What a 70-residue minibinder needs from the strand-and-helix face of a PqqD family protein

The surface in question is a mixed one: the edge of a β-sheet, the loops beside it, and a greasy helical patch next door. The target is a PqqD family protein from Bdellovibrionota, and the sequence used may be one domain of it. The binder lays its first strand along the target's sheet and covers the rest with loops and two helices. Structures and outcomes alike are computed, the outcomes coming from a model's own judgement of the interface; nothing here is measured.

Target sequence: MKLNANIAFNKVNDDEIKVLKLDDDNNVYTLEKYVAHVFEMVSNGDEVPAIKKKISEQLKSKSEKEIDAFLSSTMDEFQKLGFFE
Starting binder: NSSRYRIRLTKRASKAERLEFLLENLKQQKRGKKSKSRVDLIRLIRKIPKLAKEIGDPEFEKRFKEIISN

Computed backbone of the complex, before any changes:
Amino acid sequence: MKLNANIAFNKVNDDEIKVLKLDDDNNVYTLEKYVAHVFEMVSNGDEVPAIKKKISEQLKSKSEKEIDAFLSSTMDEFQKLGFFE
Amino acid sequence: NSSRYRIRLTKRASKAERLEFLLENLKQQKRGKKSKSRVDLIRLIRKIPKLAKEIGDPEFEKRFKEIISN
Repeated sequence: MKLNANIAFNKVNDDEIKVLKLDDDNNVYTLEKYVAHVFEMVSNGDEVPAIKKKISEQLKSKSEKEIDAFLSSTMDEFQKLGFFE
Repeated sequence: NSSRYRIRLTKRASKAERLEFLLENLKQQKRGKKSKSRVDLIRLIRKIPKLAKEIGDPEFEKRFKEIISN
């Protein structure tokens, strides 16, 4: 997946990213914790298997089914918000 | 912790807040060493002075020039 050309983001810290749509949207989105980590990995061009491996290492108490559900819903939200092509 | 899995909409960034955001984005991109940015630097360089002129605050134009000069 590829970051949409109208998207700017600022990394505030390791657990916080702010995202702005350049096409005159007045909204700034705040991504926290594991959602911010997923966003950064996708924006760097990482593939879903690598993202899943990294997130699974951070969320050791979660089952594979829970990790898959988290990633699927996170990617769906990113699509809804127009962050990626 | 209930906040660890969410995206929070920070509603209603003013023109000034959007410009602050874009100035910071330009700074971060100039300092980045890793993979090529997906954000178009040429687009930022064109958009920032346009928005700064719309706001009419010379401080923003000064900050833009400082960033691109370094």

In the starting model, binder strand residues R8 and T10 pair backbone to backbone with target T30 and V28. Binder I7 sits among target Y29, L31, V35, E77, F78 and L81, while Y5 reaches Y34, L59 and F70. On the first helix, F21 fills a pocket lined by target A8, F9, N10, K18, V19, L20 and V28. The second helix lies near target L3, A5, I7, A8 and L22. Each step below tries replacements on the current lead, which at first is this starting design.

Step 1 is L9->M plus T10->W, and predicted binding is reduced. Both sit on the binder's pairing strand. M9 still rests against target Y29, as L9 does. T10 pairs with the backbone of V28 and hydrogen-bonds to T30; W10 keeps only side-chain contact with V28. A likely reason is that the bulky indole costs the strand its polar contacts. The lead stays.

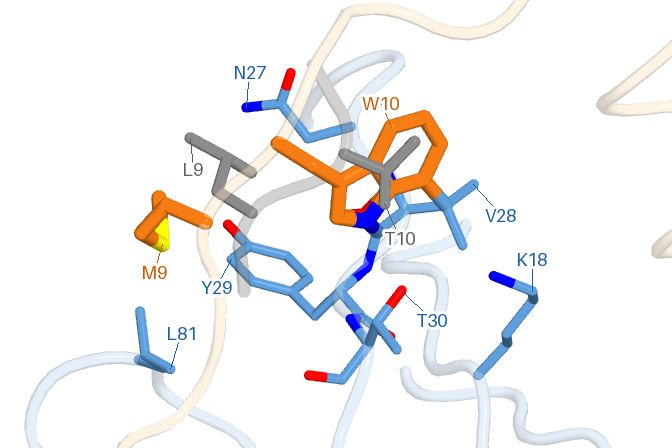
Close-up of T10->W and L9->M, old side chains gray, new ones orange, and target residues including V28, Y29 and T30 blue. Here and below, any dashes link polar atoms that lie close in one sampled model; some don't hold up in repeat predictions, and the text doesn't count them.

Step 2 is R6->M plus R8->Y, and predicted binding is essentially unchanged, so neither is carried forward. Residue 6 has only marginal contact before and after. R8 pairs with the T30 backbone and forms a salt bridge with target E32; Y8 gives up both and leans on Y29, E77 and L81 instead. The new aromatic contacts perhaps offset the lost charge pair.

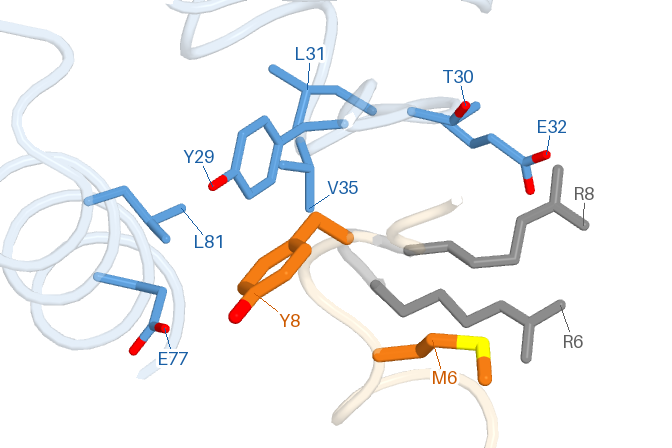
Close-up of R8->Y and R6->M, with target residues including Y29, E32, E77 and L81.

Step 3 combines T10->V and L22->M, and it underperforms the current lead in silico. V10 keeps the backbone pairing with V28 but loses the hydrogen bond to T30, since valine has no hydroxyl. M22, on the first helix, touches the same target L20 and L22 as before. The T30 bond is the plausible loss, though the two replacements aren't separated.

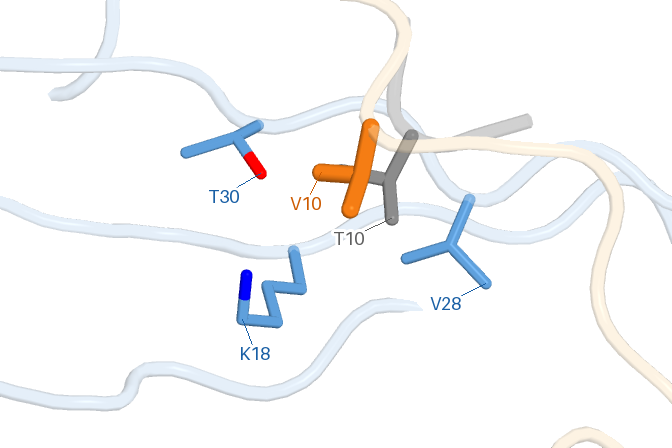
Close-up of T10->V, with target K18, V28 and T30.

Step 4 pairs Y5->N with T10->I. Predicted binding is again reduced, and the lead stays. In the loop before the strand, Y5 touches target Y34, L59 and F70, while N5 keeps only F70. I10 loses both of threonine's hydrogen bonds and makes just glancing contact with N27, V28 and Y29. A small polar amide probably suits the greasy patch poorly, but either replacement could be to blame.

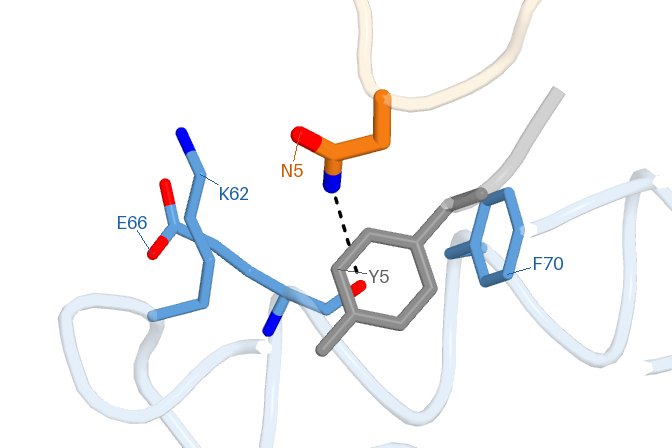
Close-up of Y5->N, the old binder laid onto the new pose, with target K62, E66 and F70.

Step 5 is R6->G plus F21->K, and predicted binding falls sharply. The model no longer settles on a reliable complex, so there are no new contacts to interpret. F21 starts out in the mostly greasy pocket on the first helix, and a charged lysine is likely a poor tenant there, close to the target's own K18. Both replacements are dropped.

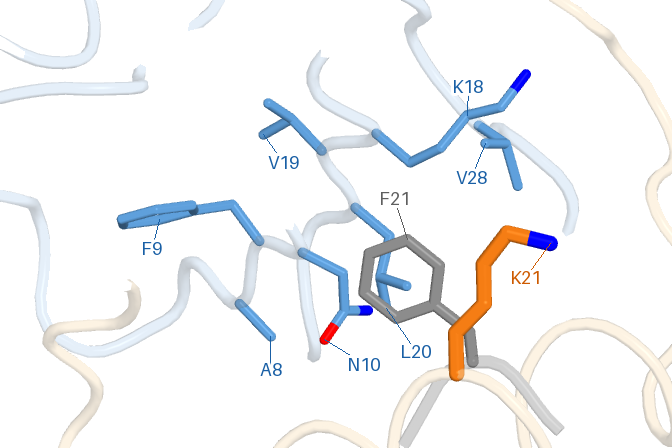
Close-up of F21->K, with the target pocket of A8, F9, N10, K18, V19, L20 and V28.

Step 6 tries Y5->L with F21->K, and the predicted loss is large once more. Again the placement is unreliable. F21->K is what this step shares with the previous one, which makes it the chief suspect, but Y5->L is never tested without it. The lead is still the starting design.

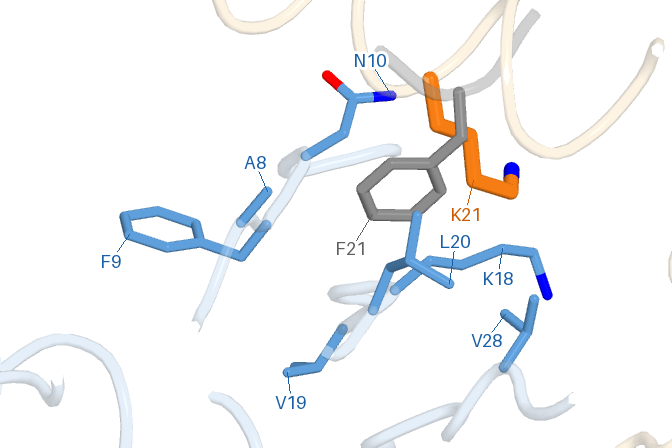
Close-up of F21->K, with target residues including F9, K18, V19 and L20.

Step 7 is R4->K plus R38->E, and it outperforms the current lead in silico. Both are carried forward. R4 lies against target K33 and Y34, and R38, on the second helix, against L3; K4 and E38 have no lasting contact. Elsewhere, binder K11 now pairs with the V28 backbone and R12 reaches N26. The local contacts don't explain the gain, and the two replacements can't be ranked.

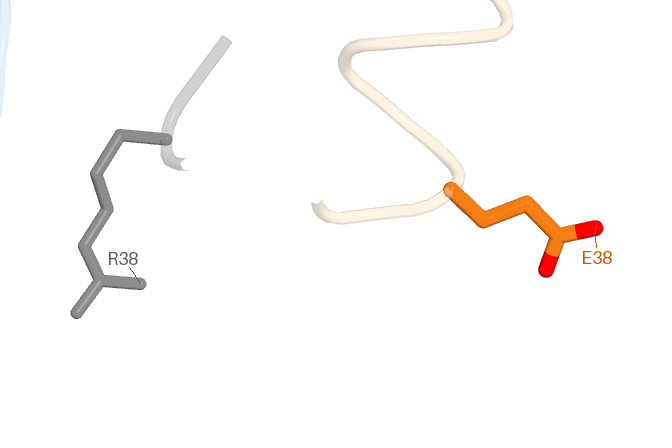
Close-up of R38->E, the old binder laid onto the new pose, with no target residue near enough to be drawn.

Step 8 adds R8->T and F21->Y to that lead, and predicted binding is reduced. T8 keeps the backbone pairing with T30 but can't hold the salt bridge with E32. Y21 keeps its backbone bond to N10 and its contact with K18 and L20, but loses A8, F9 and V19. The missing charge pair may matter, as may the poorer pocket filling. Neither replacement is kept.

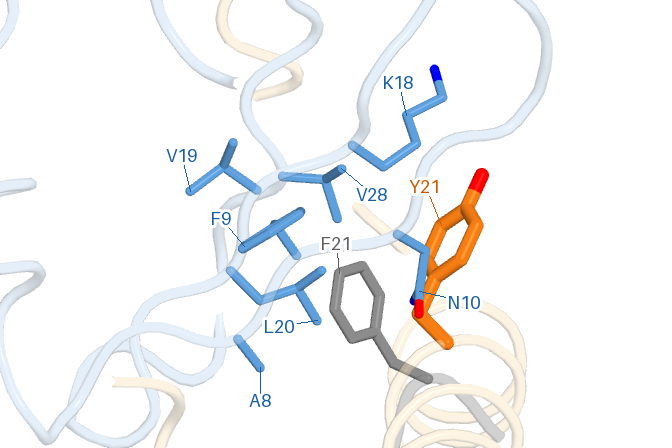
Close-up of F21->Y, with target residues including A8, F9, K18 and V19.

Step 9 is T10->E with D40->Q, and it underperforms in silico. E10 looks good on paper: it keeps the V28 pairing and the T30 bond and adds a salt bridge with target K18. Q40, on the second helix, gains hydrogen bonds to the backbone of A5 and I7. Yet the K11 pairing with V28 disappears, which may be part of the cost. The contacts don't settle it, and the lead is unchanged.

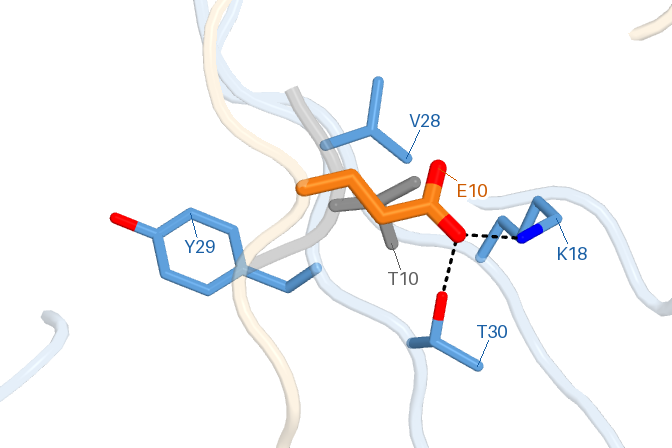
Close-up of T10->E, with target K18, V28, Y29 and T30.

Step 10 brings S3->T, I7->Y and R43->L together, and predicted binding is reduced. S3 touches F70 and hydrogen-bonds to S73; T3 does neither. Y7 holds V35 and F70 but leaves Y29, L31, E77, F78 and L81. L43 trades a hydrogen bond to the A5 backbone for contact with L22. The larger, more polar tyrosine probably fits this greasy site less well, though three changes share the blame. None is kept.

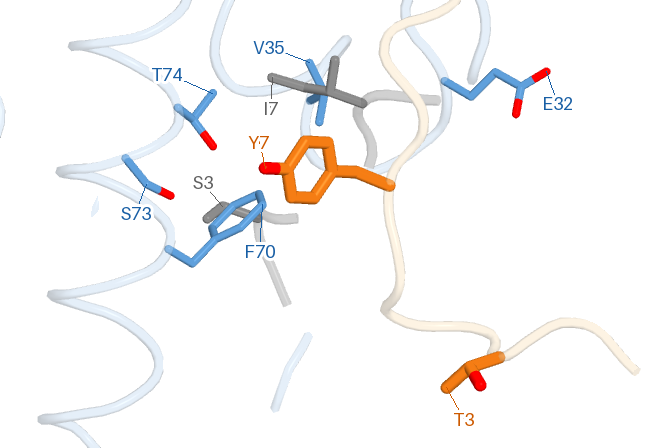
Close-up of I7->Y and S3->T, the old binder laid onto the new pose, with target E32, V35, F70, S73 and T74.

Step 11 is F21->V plus E24->L, and again predicted binding is reduced. V21 touches only F9 and loses the backbone bond to N10, while L24 still rests on N10 as E24 does. Valine is greasy but probably too small to fill the space phenylalanine occupies. The lead stays.

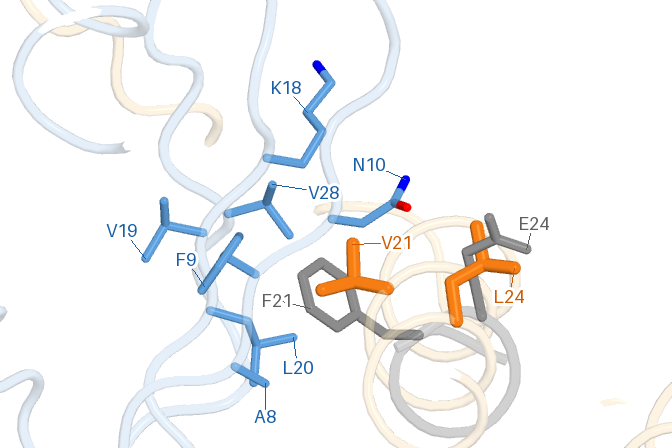
Close-up of F21->V and E24->L, with target residues including A8, F9, N10 and L20.

Step 12 tries F21->Y, K33->I and F60->M, and predicted binding drops by a large margin. No dependable pose emerges. K33 and F60 have no steady target contact in the lead, whereas F21 is buried in its pocket. Tyrosine's added hydroxyl is a possible problem there, but the partners can't be excluded. All three are discarded.

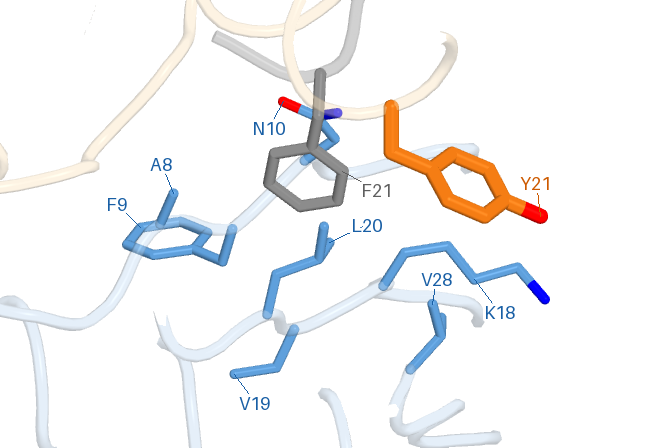
Close-up of F21->Y, with target residues including A8, F9, V19 and V28.

Step 13 is K34->I, D40->Q and L44->I, and predicted binding is improved. All three join the lead. None of the old residues has a steady contact. I34, in the loop between the helices, now meets F9; Q40 touches L3 and A5 and hydrogen-bonds to the backbone of N4 and I7; I44 meets L22. An uncharged amide able to hydrogen-bond plausibly suits exposed backbone, but the credit is shared.

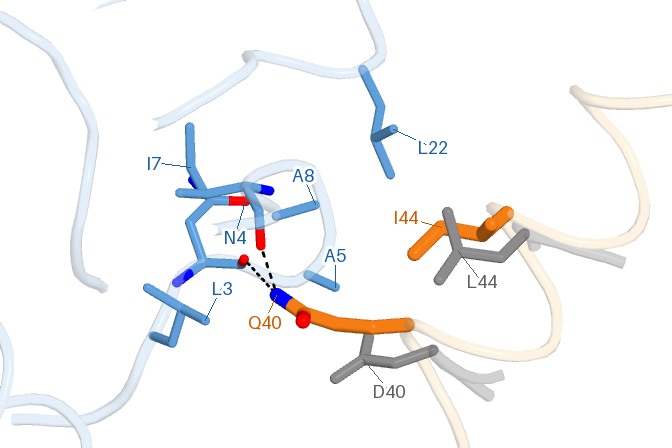
Close-up of D40->Q and L44->I, the old binder laid onto the new pose, with target residues including L3, A5, I7 and L22.

Step 14 puts R12->Y, R18->L and Q28->K on the new lead, and predicted binding falls far. Y12 gains a backbone pairing with N26 and contact with V28. L18 keeps L20 but loses the salt bridge with D25, and K28 keeps its bond to the K11 backbone but not its contact with N10. Losing the charge pair with D25 is a reasonable suspect, not a proven one. The lead stays.

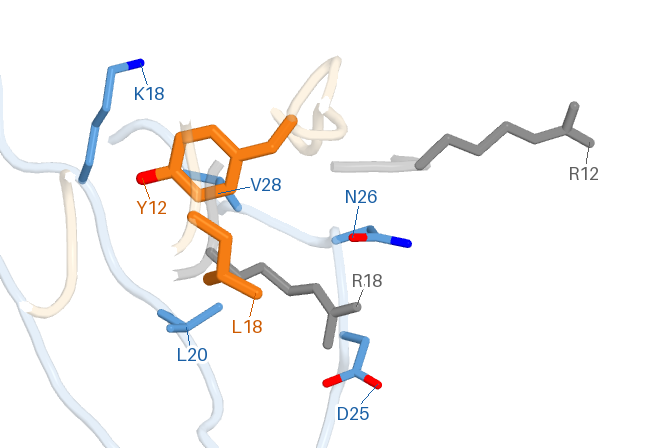
Close-up of R18->L and R12->Y, with target K18, L20, D25, N26 and V28.

Step 15 is S2->I plus Y5->G, and it outperforms the current lead in silico. Both are carried forward. S2 has no steady contact, but I2 settles among Y34, L59, K62 and F70. Y5 touches F70, and G5 makes almost no contact. The greasy isoleucine seems to take over the patch that tyrosine partly covered, though the pair is only tested together.

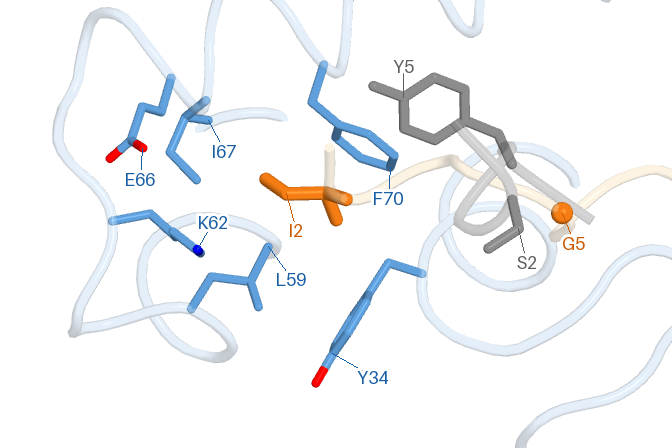
Close-up of S2->I and Y5->G, the old binder laid onto the new pose, with target residues including Y34, L59, K62 and F70.

Step 16 tries R6->V and K11->R, and predicted binding is reduced. V6 keeps the backbone pairing with E32 and contact with V35, and moves a positive charge away from target K33. R11, however, loses the pairing with the V28 backbone. That lost pairing is the likelier cost, so the lead is unchanged.

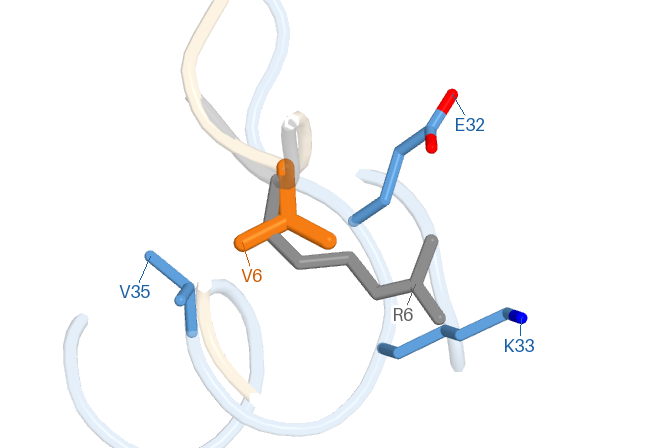
Close-up of R6->V, with target E32, K33 and V35.

Step 17 is R8->L plus R12->Y, and this underperforms in silico too. L8 keeps the T30 backbone pairing but, being uncharged, loses the salt bridge with E32. Y12 still touches N26 but no longer hydrogen-bonds to the D25 backbone. Either loss could contribute. Neither replacement is kept.

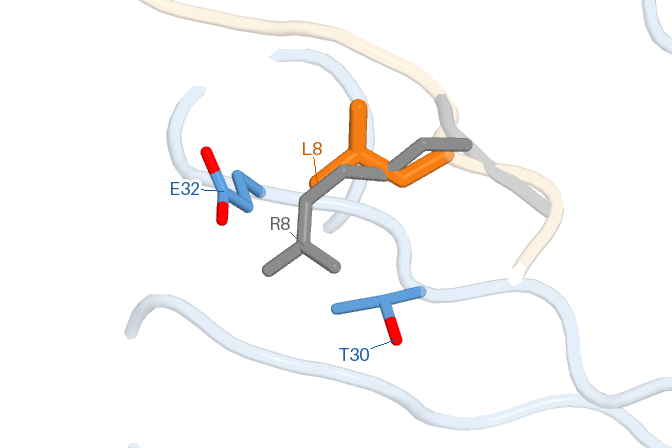
Close-up of R8->L, with target T30 and E32.

Step 18 combines F21->Q, E24->Q and Q40->K, and the predicted loss is large. The complex can't be placed with any confidence. Polar glutamine is probably a poor match for the F21 pocket, but Q40 also gives up its place near L3 and A5, so the blame is shared. The lead stays.

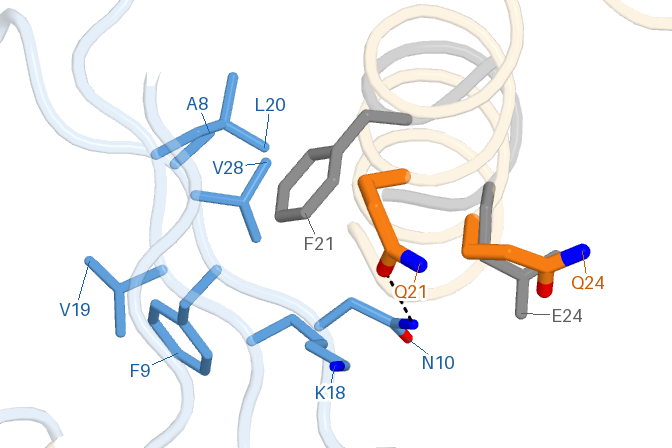
Close-up of F21->Q and E24->Q, with target residues including A8, F9, N10 and L20.

Step 19 is I2->M, I44->Q and K47->V, and predicted binding is unchanged. M2 keeps L59, K62 and F70 but loses Y34. Residue 44 only grazes A8 either way, and V47 gives up K47's contact with L22 and salt bridge with D23. Methionine is also greasy and flexible, which may be why it serves at position 2. With no gain, nothing is carried forward.

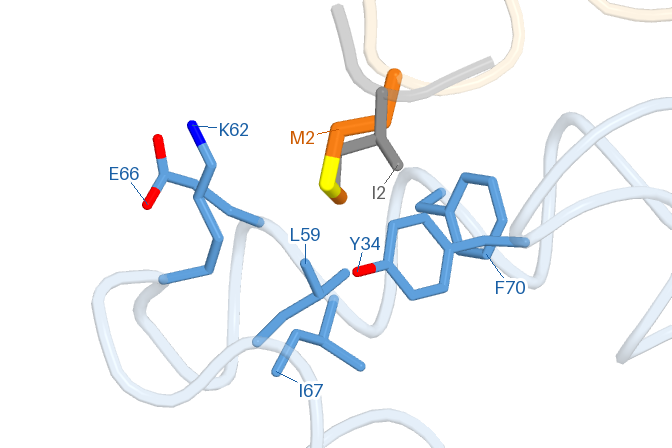
Close-up of I2->M, with target residues including Y34, L59, K62 and F70.

The best design is therefore the lead from step 15, carrying S2->I, R4->K, Y5->G, K34->I, R38->E, D40->Q and L44->I. Its predicted binding is far better than the starting design's, and its interface is modelled with confidence.

Final binder: NISKGRIRLTKRASKAERLEFLLENLKQQKRGKISKSEVQLIRIIRKIPKLAKEIGDPEFEKRFKEIISN

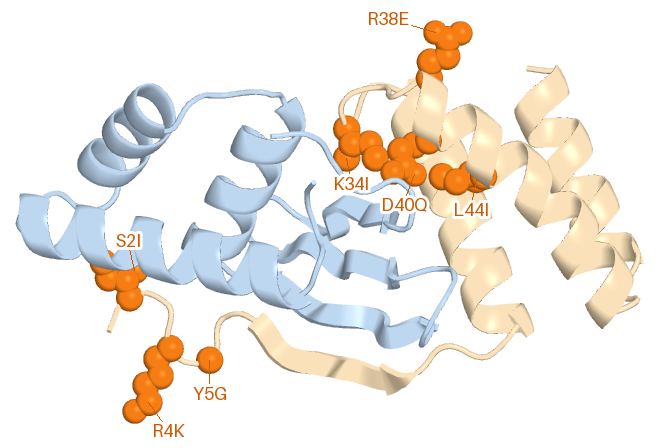
The whole final complex, target pale blue and binder pale orange, with the side chains that differ from the start as orange spheres.

So what does this target want? The predictions favor a large, purely greasy aromatic at binder position 21, in the pocket around target F9, V19 and L20. Lysine, glutamine, tyrosine and valine all come with losses there, always alongside other replacements. Next comes the strand. Threonine at 10 beats every set containing W, V, I or E, and its pairing with V28 and bond to T30 look worth keeping. Position 11 is best left able to pair with V28.

At position 8, arginine opposite target E32 is the safe choice: sets with T or L do worse, although Y alongside R6->M breaks even. Position 7 favors isoleucine over tyrosine, on one combined test. Arginine at 12 and 18, near N26 and D25, also looks better kept, with the same caution.

For the patch around L59 and F70, a greasy side chain at position 2 is favored, and isoleucine and methionine look interchangeable; glycine at 5 is then acceptable. At 40, glutamine can reach the backbone of N4 and I7, but it appears in both a winning and a losing set, so it is no guarantee. Positions 44 and 47 look forgiving. Above all, avoid putting charge into the F21 pocket or trading away strand pairing for a bulkier side chain.